Interviewer: How does a binder cover a greasy patch ringed by acidic side chains? That is the problem at this site on bacterial acyl carrier protein.

The target sequence is MEEKEIFEKLIAILKNYTKDPSLLEKATMNTHIIEDLKVNSARLVDVVIKCEDEFGITIEDDEADKIRTIGDAVELVKKKLG

The starting minibinder is NPSEEEKEEYIRRRTLRILARVAEERGGKMSPEMIERYYRILFRILKYLYEEAEAKAEEEEEEEQ

A model of the two together, with the target as the first chain:
Amino acid sequence: MEEKEIFEKLIAILKNYTKDPSLLEKATMNTHIIEDLKVNSARLVDVVIKCEDEFGITIEDDEADKIRTIGDAVELVKKKLG
Amino acid sequence: NPSEEEKEEYIRRRTLRILARVAEERGGKMSPEMIERYYRILFRILKYLYEEAEAKAEEEEEEEQ
């Protein structure tokens, strides 16, 4: 799966977990999920679980807490998909 | 000046409070295993946020000096 496709799927997922989906219009690989996209901590757990289902991957607990930017998530998905 | 143990206990209590609310909102559909995993990830995120807020508070105190 191409990096661009992974990024676009993550954007679509994140739209469901932010108070303000318009923040995603300017999102980049360096955008911080909690601070920049206003995704609260409980919703971030939901995002992790949704990502596992969407991409068919398993995210370990210690991997999940290291995701800060959209780029972090993209790289983790790339690593898990092989 | 809270100790490391007091800080972790505060974070644990806050994690459990949020988790209880999430579990109630979902009508008990979370399995024990899912609840445990949710706790572990949420605790790690809240600890990170707590430590980030500490660092910012220290920075502000230095500027106000």

Designer: Its second helix lays nonpolar side chains across the target's Leu44, Val45 and Ile49, while arginines meet the surrounding carboxylates. All structures and outcomes here are computed predictions, with no binding measurements behind them. Each variant is compared with the template, the best design so far.

Interviewer: Take Y48M. The binder's Tyr48, in the second helix, rests against the target's Arg68. What does methionine do?

Designer: It is predicted to be helpful, and this variant becomes the template. Met48 meets the same arginine, so the contacts offer little explanation, though a flexible chain may fit alongside it more easily.

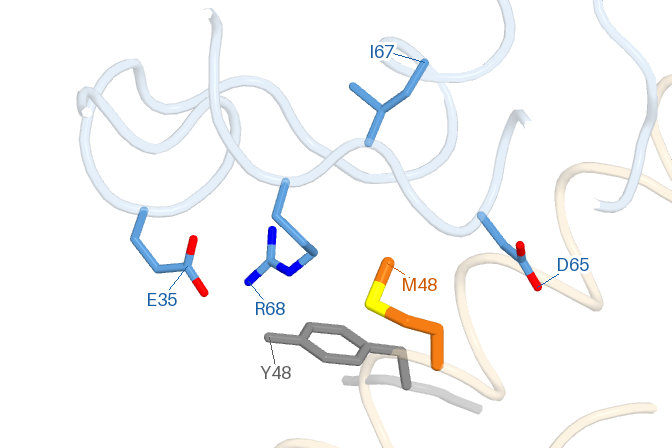
Y48M, with the old side chain gray, the new one orange, and target residues Glu35, Asp65, Ile67 and Arg68 blue. These views use one predicted model apiece and draw its polar contacts as dashes; only those that persist from model to model count as bonds in the text.

Interviewer: And Y38F, earlier in that helix?

Designer: The binder's Tyr38 touches the target's Val45 and Asp46, hydrogen bonding to Asp46 and the Ala42 backbone. Phenylalanine outperforms it in silico and is kept. The ring now lies against target Ala42 and Val45, perhaps settling better on these nonpolar residues with no hydroxyl to accommodate.

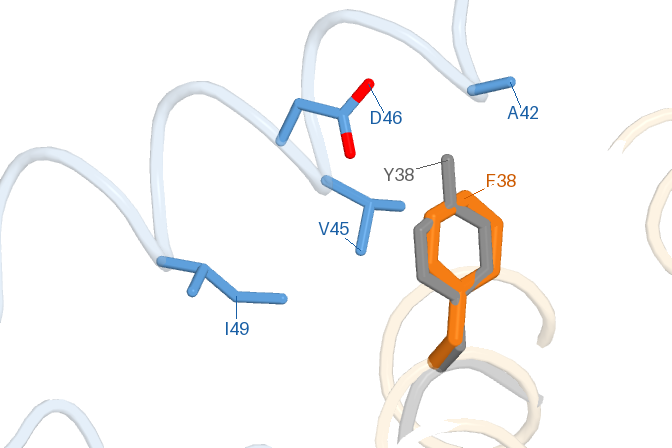
Y38F beside target Ala42, Val45, Asp46 and Ile49.

Interviewer: What about R26K? In the binder's first helix, Arg26 forms a salt bridge with target Asp46 but sits near the like-charged target Arg43.

Designer: The swap is predicted to be harmless, without a gain, so the template stands. Lysine keeps the bridge, suggesting either positive group serves.

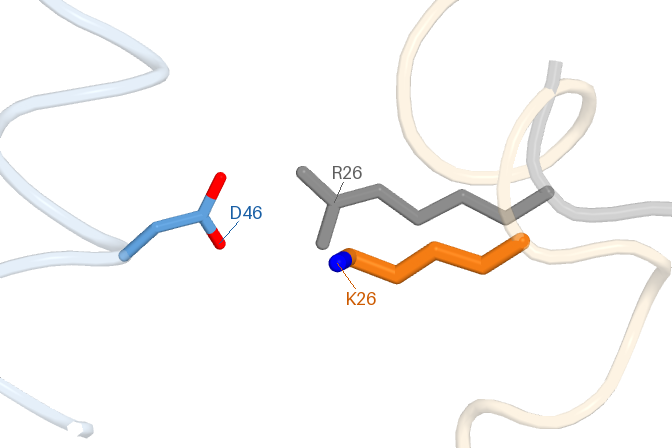
R26K with target Asp46.

Interviewer: How does R37K+F38Y+E52V fare?

Designer: Binder Arg37 pairs with target Glu52 and Asp61 and hydrogen bonds to the Ile59 backbone. Binder Phe38 covers target Ala42 and Val45, and the binder's own Glu52 pairs with target Arg68. The variant scores far below the template. The binder shifts: Lys37 loses target Asp61, Tyr38 hydrogen bonds to target Glu52, and Val52 has no lasting partner. The restored hydroxyl may encourage that shift, but its effect is not isolated.

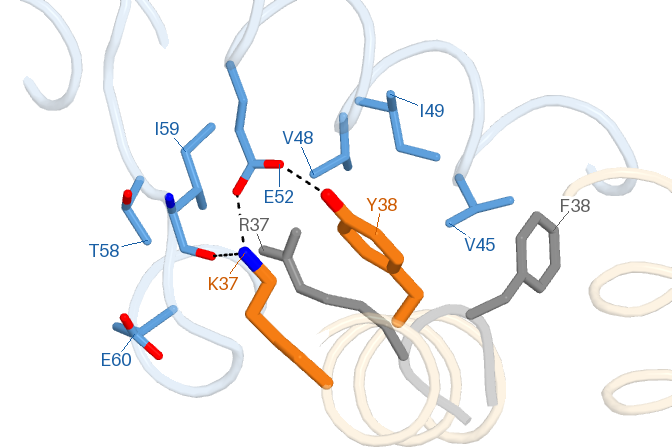
R37K and F38Y near target Val45, Ile49, Glu52 and Ile59.

Interviewer: Consider I18H+R44Y+L49S. What do the original residues touch?

Designer: Binder Ile18, in the first helix, grazes target Ser41 and Ala42. Binder Arg44 lies along target Asp61 and Asp62 and pairs with Asp65, while binder Leu49 meets target Ile34. The combination is predicted to be very harmful. The binder cannot be placed reliably, so there are no new contacts to interpret; losing nonpolar surface may contribute.

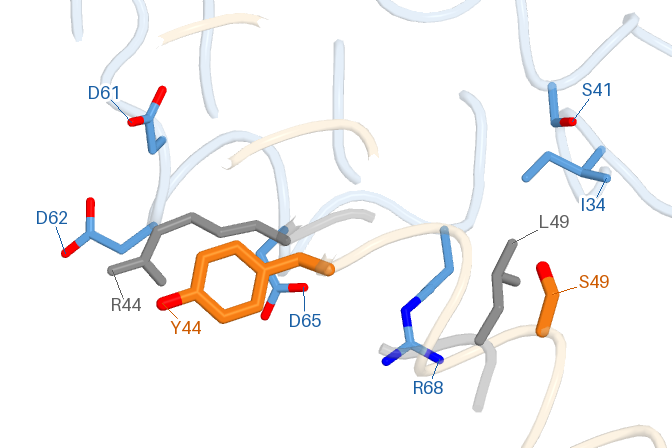
R44Y and L49S with target Ile34, Asp61, Asp62 and Asp65.

Interviewer: And R37K alone, given the arginine's links to target Glu52, Asp61 and Ile59?

Designer: It scores about level with the template, which stays. Lysine retains only the salt bridge to target Glu52, so the other links appear dispensable.

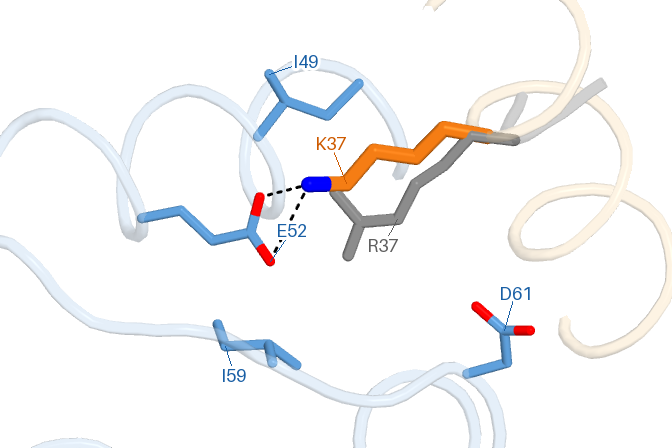
R37K among target Ile49, Glu52, Ile59 and Asp61.

Interviewer: In I41L+L46N, binder Ile41 starts against target Val45, and binder Leu46 just brushes target Ser41. What happens?

Designer: The pair is predicted to boost binding and joins the template. Leu41 reaches target Ile49 and Asp61 as well as Val45, and Asn46 hydrogen bonds to target Ser41. Leucine branches farther from the backbone, which may suit this patch, and an amide complements a serine hydroxyl. Either or both could be responsible.

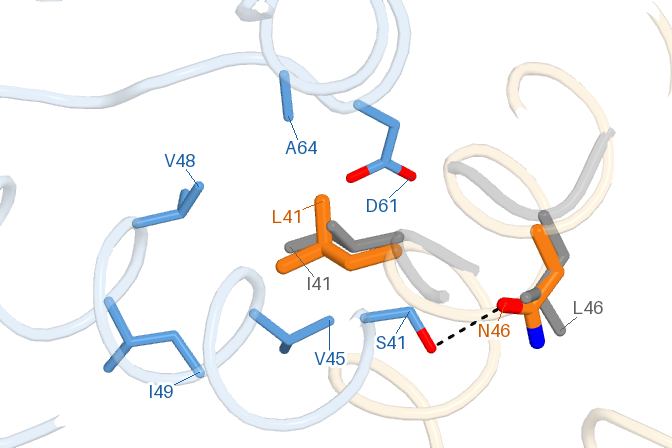
I41L+L46N facing target Ser41, Val45, Ile49 and Asp61.

Interviewer: What of R37K+R44N+E59A?

Designer: Binder Arg37 bridges to target Glu52 and Asp61, and binder Arg44 to target Asp65, with a hydrogen bond to the Asp61 backbone. Binder Glu59 has no regular partner. This variant underperforms badly in silico. Asn44 makes a hydrogen bond to target Asp65 in place of the salt bridge, and the binder moves, separating its Arg26 from target Asp46 and its Phe38 from target Ala42. The repositioning may be the cost, though no single mutation can be blamed.

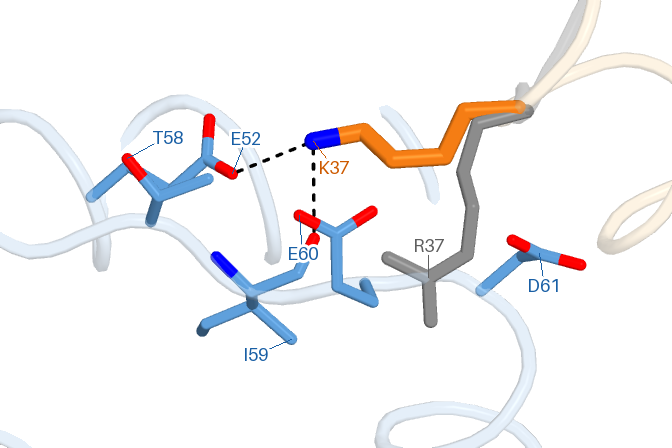
R37K in superimposed binders, near target Glu52, Ile59, Glu60 and Asp61.

Interviewer: R44H+I45H changes that same arginine by target Asp65, plus binder Ile45, which sits against target Ser41 and Leu44. How do histidines do?

Designer: They are predicted to diminish binding sharply, leaving no dependable arrangement of the complex. A polar ring may be a poor partner for target Leu44, but the two effects cannot be separated.

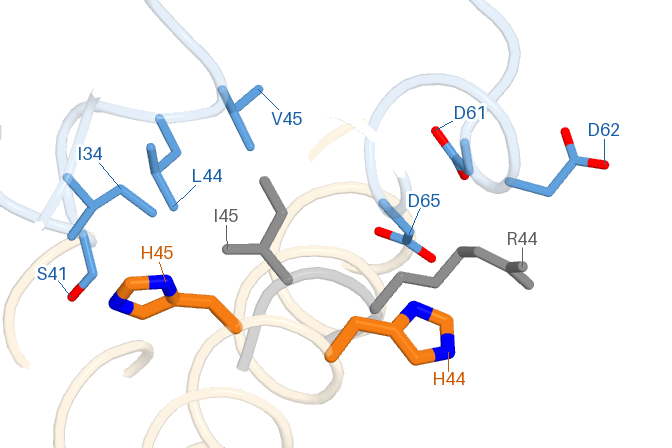
R44H+I45H with target Ser41, Leu44, Asp61 and Asp65.

Interviewer: Then how about I45M alone, at that contact with target Ser41 and Leu44?

Designer: It scores below the template. Methionine keeps target Leu44 and reaches Ala64 but loses Ser41. Since both side chains are nonpolar, shape probably matters here.

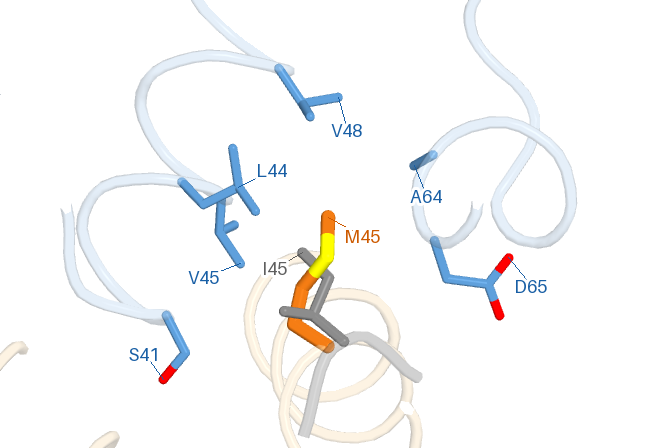
I45M beside target Ser41, Leu44 and Ala64.

Interviewer: E52D shortens binder Glu52, which leans on target Arg68 in a salt bridge, close to the like-charged target Glu35. Does length matter?

Designer: Shortening is predicted to be harmless, and the template is unchanged. Aspartate lies less against the arginine but keeps both the bridge and the acidic neighbour, so the charge balance is probably similar.

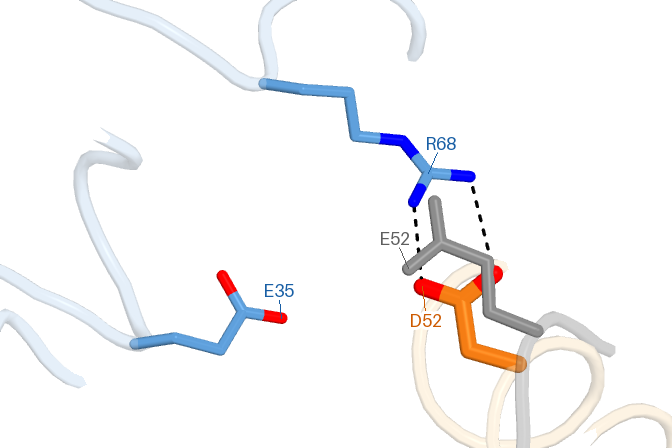
E52D with target Glu35 and Arg68.

Interviewer: What comes of R37K+R44T+I45L?

Designer: The binder's arginines engage target Glu52, Asp61 and Asp65, and its isoleucine meets target Ser41 and Leu44. Replacing them together is predicted to be severely harmful. No trustworthy placement emerges, so contacts cannot explain it. Altered branching at binder position 45 is one possibility.

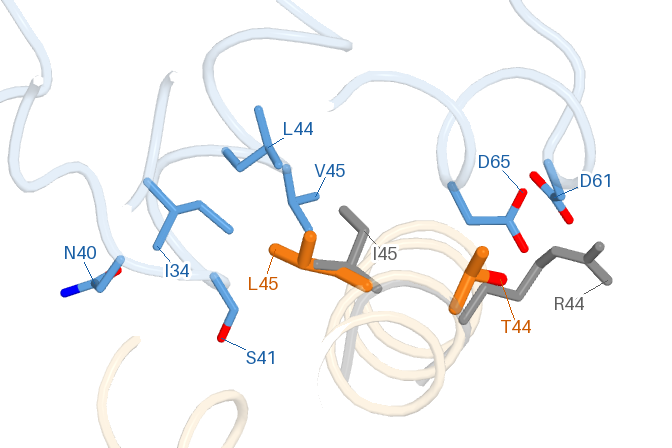
R44T and I45L overlaid on the template, near target Ser41, Leu44, Asp61 and Asp65.

Interviewer: And E60A? Binder Glu60, far along the second helix, makes no persistent contact with the target.

Designer: The variant scores roughly even with the template and is not adopted. Alanine finds no partner either, as expected away from the interface.

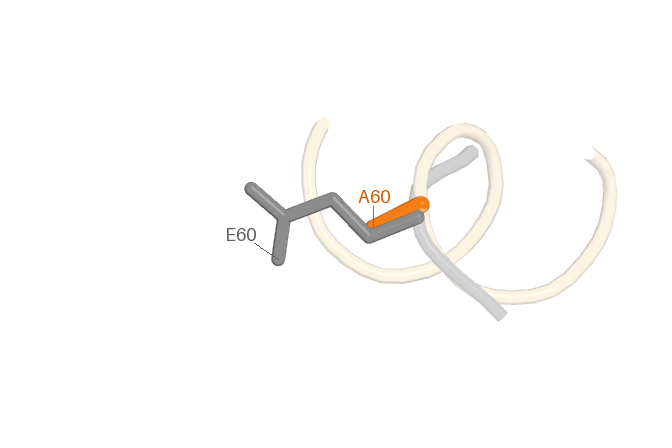
E60A, with no target residue near enough to draw.

Interviewer: L49W puts a larger side chain where binder Leu49 touches target Ile34. What is the prediction?

Designer: Tryptophan greatly underperforms leucine in silico. It touches target Asn40 and Ser41 as well as Ile34, while binder Glu52 stops lying against target Arg68. The bulky ring may crowd this end of the interface; touching more residues need not mean fitting better.

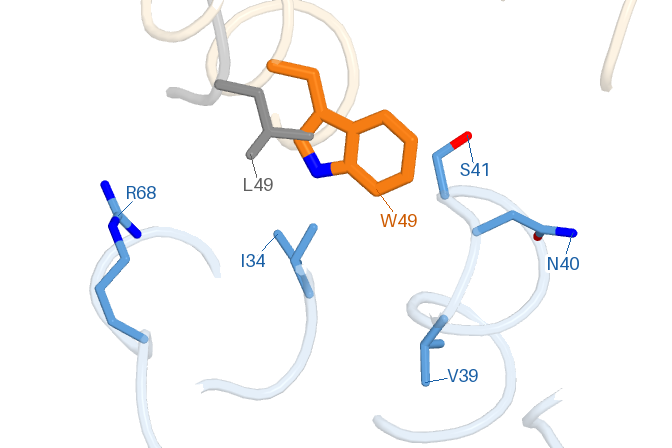
L49W among target Ile34, Asn40, Ser41 and Arg68.

Interviewer: How does R37K+R44A+E51R compare?

Designer: Binder Arg37 pairs with target Glu52 and Asp61, binder Arg44 spans target Asp61, Asp62 and Asp65, and binder Glu51 has no stable contact. The variant scores above the template and replaces it. Lys37 holds target Glu52, Ala44 touches target Asp61, and Arg51 remains unpaired. Binder Arg40 loses its bridge to target Asp61, but binder Leu41 gains target Val48 and binder Ile45 gains target Val45. Small alanine may let the helix seat more snugly, and the charge reversal may suit an acidic target. Neither idea is tested alone.

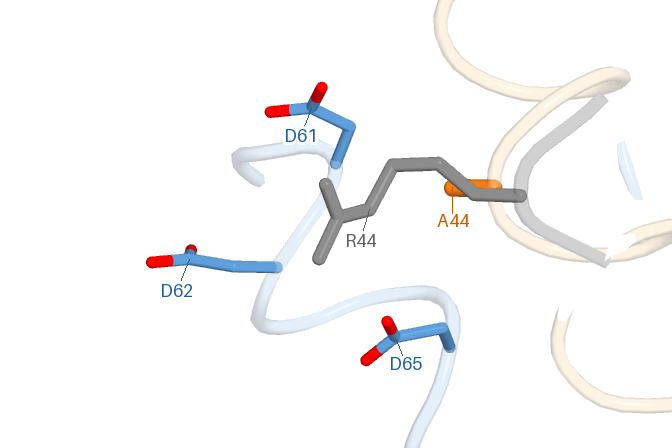
R44A opposite target Asp61, Asp62 and Asp65.

Interviewer: What about L41V+I45E? Binder Leu41 now contacts target Val45, Val48, Ile49 and Asp61, and binder Ile45 contacts target Ser41, Leu44 and Val45.

Designer: This pair is predicted to diminish binding drastically, and the binder's position becomes uncertain. Shortening one central side chain while charging the other plausibly spoils the nonpolar core, since burying a carboxylate is costly.

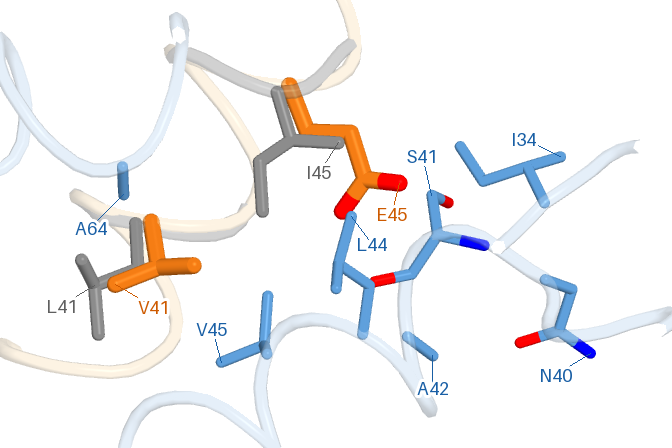
L41V+I45E overlaid on the template, by target Ser41, Leu44 and Val45.

Interviewer: And A44S+I45V+E52L?

Designer: Binder Ala44 touches target Asp61, binder Ile45 covers target Ser41, Leu44 and Val45, and binder Glu52 pairs with target Arg68. The variant underperforms the template in silico. Ser44 adds a hydrogen bond to the target's Asp61 backbone, but the new valine misses target Val45, and Leu52 meets target Arg68 without a salt bridge. Those losses may outweigh the gain.

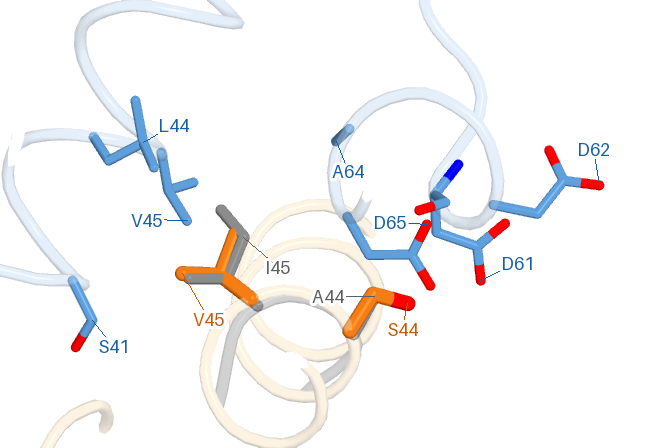
A44S and I45V near target Ser41, Leu44, Val45, Asp61 and Asp65.

Interviewer: Which design is best overall?

Designer: The one carrying R37K+Y38F+I41L+R44A+L46N+Y48M+E51R. It scores far above the starting design, with a confidently predicted interface.

Its sequence is NPSEEEKEEYIRRRTLRILARVAEERGGKMSPEMIEKFYRLLFAINKMLYREAEAKAEEEEEEEQ

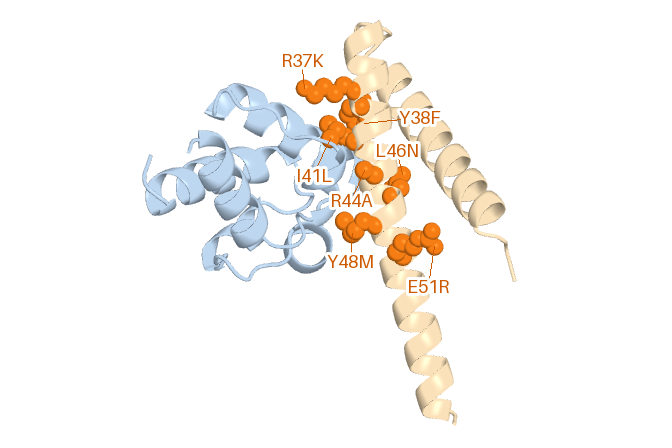
The whole final complex, with the target pale blue, the binder pale orange and side chains that differ from the start as orange spheres.

Interviewer: So what does this target want from a binder?

Designer: The predictions favor a well-fitted nonpolar helix face, with binder Phe38, Leu41, Leu42 and Ile45 converging on target Val45 and its neighbours. Beside this core they favor binder Met48 against target Arg68 and binder Leu49 against target Ile34. Binder Asn46, bonding to target Ser41, and a small alanine at binder position 44 also fit, although they, like Leu41, are supported only in combinations.

At the rim, the modelled interface uses positive side chains at binder positions 26 and 37 for target Asp46 and Glu52, and an acid at binder position 52 for target Arg68. Swaps that preserve charge there change little.

The predictions disfavor tyrosine at binder position 38, tryptophan at 49 and every tested variant that replaces the binder's Ile45. Above all, they favor keeping the centre nonpolar and closely fitted, even at the price of a salt bridge at its edge.